Scientist: The target is an N-acetyltransferase domain-containing protein from the Patescibacteria group, possibly just one domain of it: MDISVRQMKDSDYEAVHHIDILTQKQYLGDEFDHLSEEKQEKHLVSRISEFLINVNTGFCFVAEDEGKIIGFLLAHETLPFHGKLYIRYVGLDPKYQGKGLGVLMCNELVKKAYENNIEQITALINLDNPQSLKLCEKVGFIIKDRKEAVLEL

The starting design is a 70-residue minibinder: GLTSKDYNKARRIAYAKLEKPLSEEEKKEFKKILKKLKNSDDIDDRVIYKMVKEFVEENPKKAALLKLFE

The predicted pose of the binder on its target:
Amino acid sequence: MDISVRQMKDSDYEAVHHIDILTQKQYLGDEFDHLSEEKQEKHLVSRISEFLINVNTGFCFVAEDEGKIIGFLLAHETLPFHGKLYIRYVGLDPKYQGKGLGVLMCNELVKKAYENNIEQITALINLDNPQSLKLCEKVGFIIKDRKEAVLEL
Amino acid sequence: GLTSKDYNKARRIAYAKLEKPLSEEEKKEFKKILKKLKNSDDIDDRVIYKMVKEFVEENPKKAALLKLFE
């Protein structure tokens, strides 16, 4: 398997969307899998607006297996300040997980960050997601506690 | 084993612009981290090793300053 990572471009949307849907289904788990197809689509989130805003900023990447997109990373600078990046999403086709490809994509982001005088990269991680926590350690993140305030309406 | 600080240090040495040559101590630490990455049972560490090593080797300023693969 010969995987390469490159910057994302406009024409990648359909492949990125497909992988994003696969990863959302995986995250939602078995209870979601037993729902009807109609109910499943009601729970899935489209990220087209976020893709369009960020795809050409220079901090989004895709992983390819011989031209087939099998993973993506969305990141952007934290406006209005330069020098800080936020990783919004990292997604991998489930068939390609456990092969170091998350680290591969994050490594390219770190290289790009140094090229652009970025001083900090942040991400938010659910505490019950050990794969994401391991990835953060391998990238070099320091995990900090933070309270999340939620108002249900 | 390797910590988040070790991973960050390896990438900083490889990818950041160096204003000064690395000290002999810094070179020894980098080689130590690279050896642990190369020999790790974790595929993530071996991927990191390959990317960092290849970047350093392909950057003449870094390769000459670091003298890592003599």

How does it sit?

Colleague: The complexes are computer models, and every outcome is a prediction drawn from them, with nothing measured. The binder's first and third helices lie against two target helices, one bearing V103 to Y114 and the other K134 to V139, and their adjoining loops. Binder D42, D44 and D45 form salt bridges with the target's K134 and K138, while R11 and Y15 hydrogen-bond to its N107.

Scientist: What does I48E do in the third helix?

Colleague: The mutant is inferior by the score. Isoleucine rests against target V103 and K138; glutamate gives up both for a hydrogen bond to N107. A charge beside the nonpolar V103 may cost more than that bond returns. The starting design remains the parent, the best so far, on which each mutant is built.

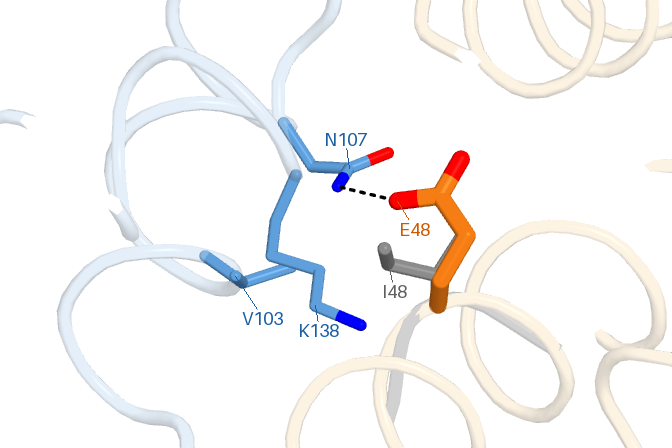
I48E is shown with target V103, N107 and K138, with the old side chain gray, the new one orange and target residues blue. Throughout, dashed lines are the polar contacts of just the one model drawn; the description keeps to bonds found in a majority of the models.

Scientist: And Y15W with M51L?

Colleague: That pair is far less likely to bind, by the model. In the first helix, tryptophan keeps tyrosine's packing against target N107, K111 and Y114 but loses its hydrogen bond to N107. In the third, the shorter leucine retains L104 and N107 but misses E108. Binder R11 also leaves target V110. Either mutation could be responsible.

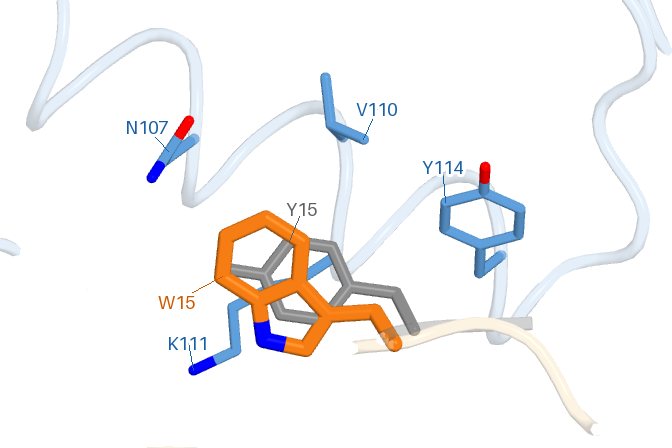
Y15W is shown with target N107, V110, K111 and Y114.

Scientist: How about D44Y and V47S, both in the third helix?

Colleague: They are far inferior by the score, and the model cannot place the binder reliably. In the parent, D44 pairs with target K134 and lies against V103 and K138, while V47 touches L104. Removing both a negative charge and a nonpolar contact plausibly unsettles this patch.

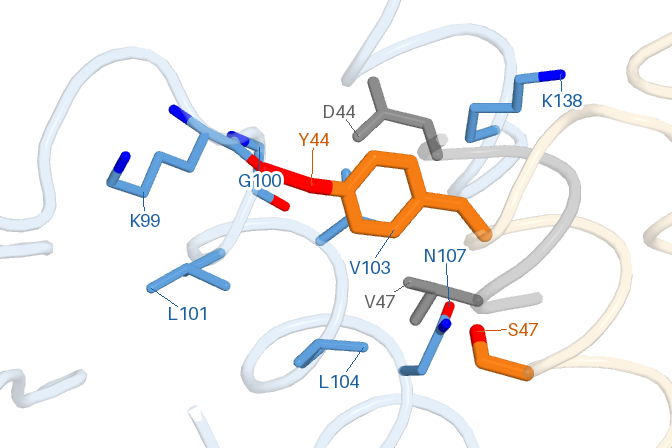
D44Y and V47S are shown with target residues including V103, L104 and K138.

Scientist: What happens with S4L, early in the first helix?

Colleague: By the model, binding becomes much less likely. Serine touches target G140 and hydrogen-bonds to the backbone of F141. Leucine touches both residues but loses the bond, and binder Y7 slips off target E137. Although binder N8 gains a bond to G140, this stretch of backbone seems to suit a small polar neighbor.

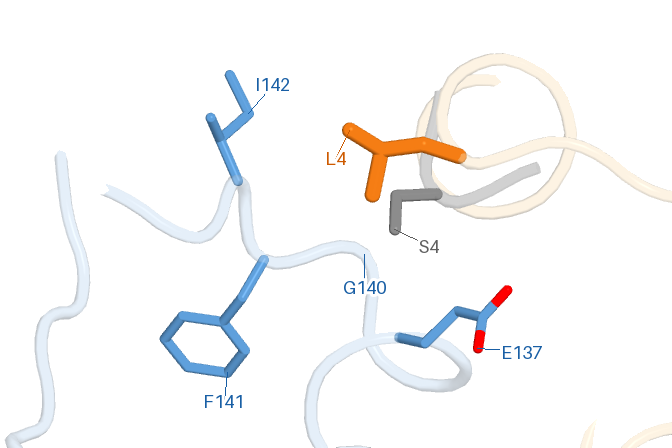
S4L is shown with target E137, G140, F141 and I142.

Scientist: What about L65Q, in the fourth helix?

Colleague: It is superior by the score and becomes the parent. Neither leucine nor glutamine keeps any steady contact with the target, so the interface does not explain the gain.

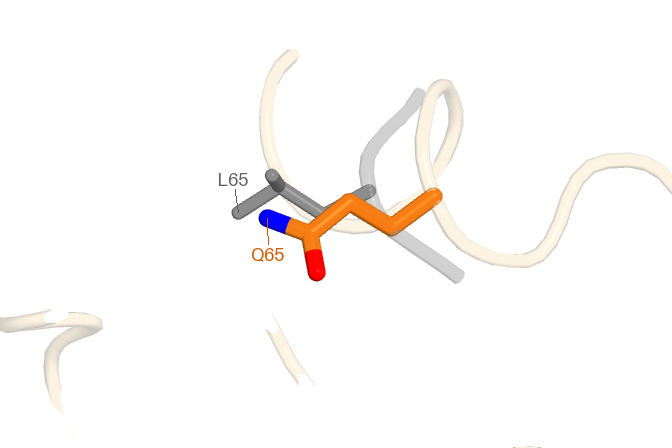
L65Q is shown with no target residue close enough to draw.

Scientist: And Y15E?

Colleague: This mutant is far less likely to bind, by the model, and has no dependable placement. The parent's tyrosine lies against target V110, K111 and Y114 and hydrogen-bonds to N107. Glutamate might complement K111, but it probably cannot replace the ring's broad packing surface. The parent stays.

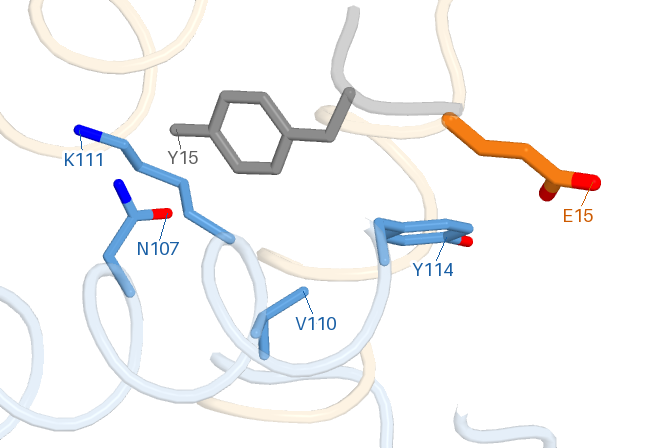
Y15E, laid onto the earlier design's pose, is shown with target N107, V110, K111 and Y114.

Scientist: What does D42W do, in the loop before the third helix?

Colleague: It is far inferior by the score, again with the binder's position uncertain. Aspartate forms salt bridges with target K134 and K138. Bulky, neutral tryptophan cannot, which suggests that this charge pairing helps locate the binder.

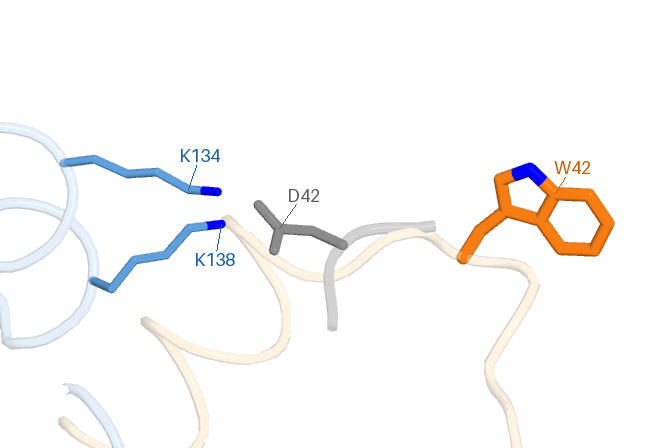
D42W, laid onto the earlier design's pose, is shown with target K134 and K138.

Scientist: And I48T?

Colleague: The model makes it more likely to bind, and it is the new parent. Threonine only grazes target V103 and K138, where isoleucine packs, so added contact is not the explanation. Perhaps a small, uncharged polar group fits here more comfortably than isoleucine or a charged glutamate.

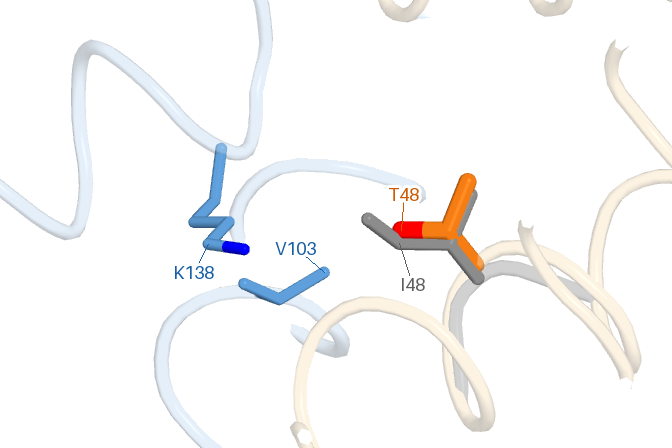
I48T is shown with target V103 and K138.

Scientist: How does N8A fare, in the first helix?

Colleague: It is about level by the score, so the parent stands. Asparagine and alanine both lie against target G140, suggesting that the amide adds little.

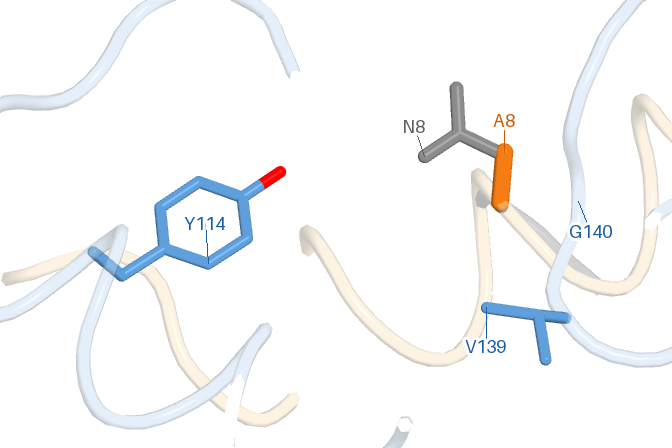
N8A is shown with target Y114, V139 and G140.

Scientist: What about its neighbor, with Y7W?

Colleague: That is far inferior by the score. Tryptophan still rests on target E137 and K138 but loses tyrosine's hydrogen bond to K138. Binder S4 loses its bond to F141, and R11 its bonds to N107 and the K138 backbone, though N8 and T48 gain bonds to G140 and N107. The larger ring may be nudging the helix out of place.

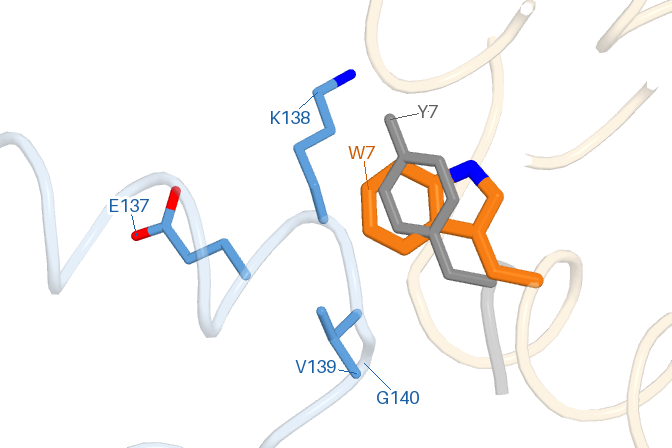
Y7W is shown with target E137, K138, V139 and G140.

Scientist: Suppose N8A comes with R11K, a turn further along?

Colleague: Together they are superior by the score, and both carry forward. Lysine keeps arginine's hydrogen bonds to target N107 and the V139 backbone and its contact with V110. It gives up the K138 backbone bond and V139 packing, and settles against N107. Alanine merely brushes V139 and G140. Binder T48 now bonds to N107, while Y15 lets go of it. Since N8A alone changes little, the slimmer lysine probably supplies the gain, at least alongside alanine.

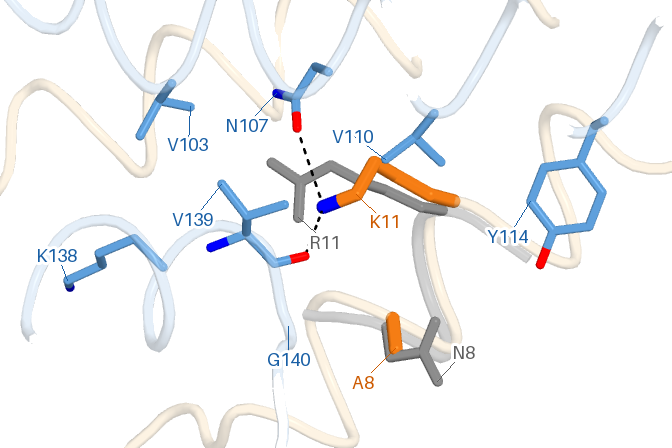
R11K and N8A are shown with target residues including N107, V110, V139 and G140.

Scientist: And V47K with T48V?

Colleague: The mutant is much less likely to bind, by the model. Lysine keeps valine's contact with target L104 and trades G100 for a bond to the K99 backbone. Valine at 48 scarcely reaches V103 and lacks threonine's hydroxyl for bonding to N107; binder K11 also loses N107, though Y15 regains it. A charge beside L104, the disturbed bonding, or both could be the cause.

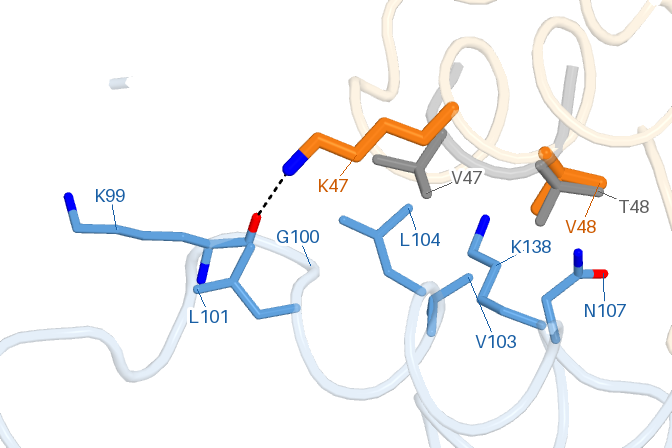
V47K and T48V are shown with target residues including K99, G100, V103, L104 and N107.

Scientist: What do A8N and K11Q do?

Colleague: They are inferior by the score. Asparagine, like alanine, only skims target G140. Glutamine preserves lysine's bonds to N107 and the V139 backbone but no longer packs against N107, and binder Y15 replaces T48 in bonding to that residue. Position 8 looks tolerant, so lysine's lost reach or charge is the likelier cause.

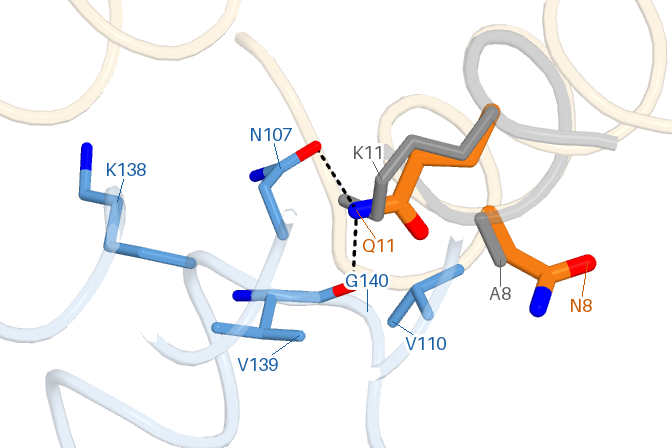
K11Q and A8N are shown with target residues including N107, V110, V139 and G140.

Scientist: How about K5I, in the first helix, with M51F?

Colleague: By the model, that mutant is far less likely to bind. Isoleucine keeps little of lysine's contact with target I142. Phenylalanine retains methionine's contacts with N107 and E108 but swaps L104 for K111, and binder Y15 loses V110. The rigid ring may fit poorly, but the two effects cannot be separated.

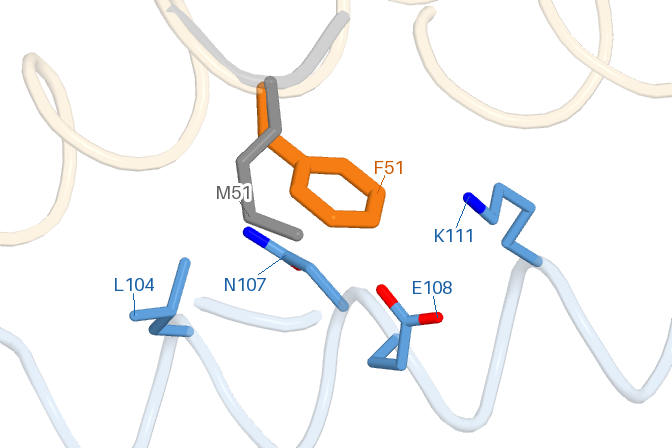
M51F is shown with target L104, N107, E108 and K111.

Scientist: And V47I with M51N?

Colleague: The result is essentially unchanged by the score, and neither is kept. Isoleucine covers target G100 and L104 as valine does. Asparagine exchanges methionine's packing on L104, N107 and E108 for a hydrogen bond to N107, while binder K11 stops packing there. The new bond may offset the lost packing, or isoleucine may compensate.

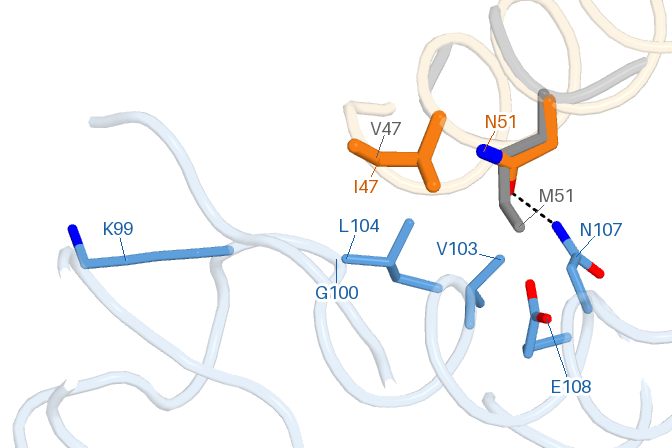
V47I and M51N are shown with target residues including G100, L104, N107 and E108.

Scientist: What about D42K with F55L?

Colleague: That is far inferior by the score. Lysine at 42 loses the salt bridges to target K134 and K138, hardly meeting the latter, and binder D44 loses its bridge to K134 too. In the third helix, leucine touches K111 as phenylalanine does. Repulsion between lysines is the likelier cause, though F55L may contribute.

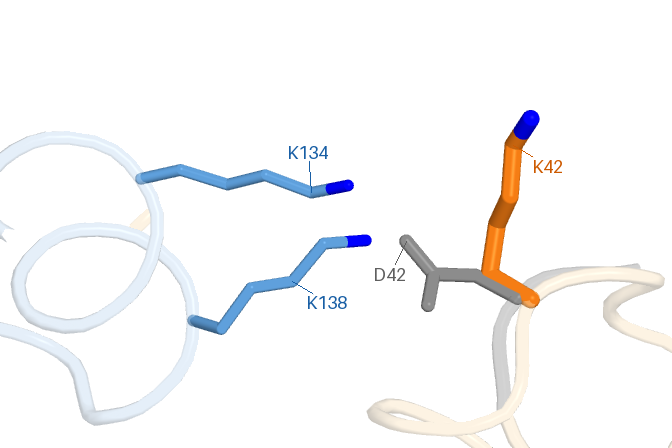
D42K is shown with target K134 and K138.

Scientist: Which design is best overall?

Colleague: The one carrying N8A, R11K, I48T and L65Q, far superior to the start by the score and with a confidently modeled interface: GLTSKDYAKAKRIAYAKLEKPLSEEEKKEFKKILKKLKNSDDIDDRVTYKMVKEFVEENPKKAAQLKLFE

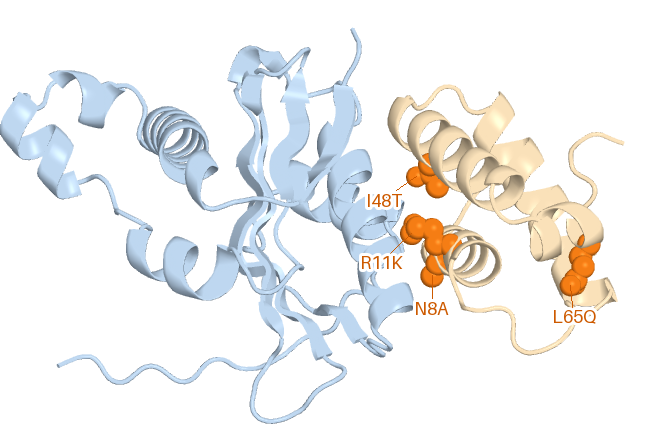
The final complex shows the target in pale blue, the binder in pale orange and the side chains that differ from the start as orange spheres.

Scientist: So what does this target want from a binder?

Colleague: The predictions favor acidic residues at binder positions 42, 44 and 45, facing target K134 and K138, though 45 is untested. The first helix does best with a small hydrogen-bonding serine at 4, and tyrosines at 7, against E137 and K138, and at 15, against V110, K111 and Y114. Lysine at 11 and threonine at 48 provide hydrogen bonds to target N107. A modest nonpolar side chain suits 47, beside L104. Methionine serves at 51, as does asparagine when paired with I47, and position 8 accepts alanine or asparagine.

The predictions argue against losing the charge at 42, putting glutamate at 15 or 48, or placing leucine at 4. Tryptophan at 7 is also disfavored, as is every paired mutant that introduces a larger aromatic ring.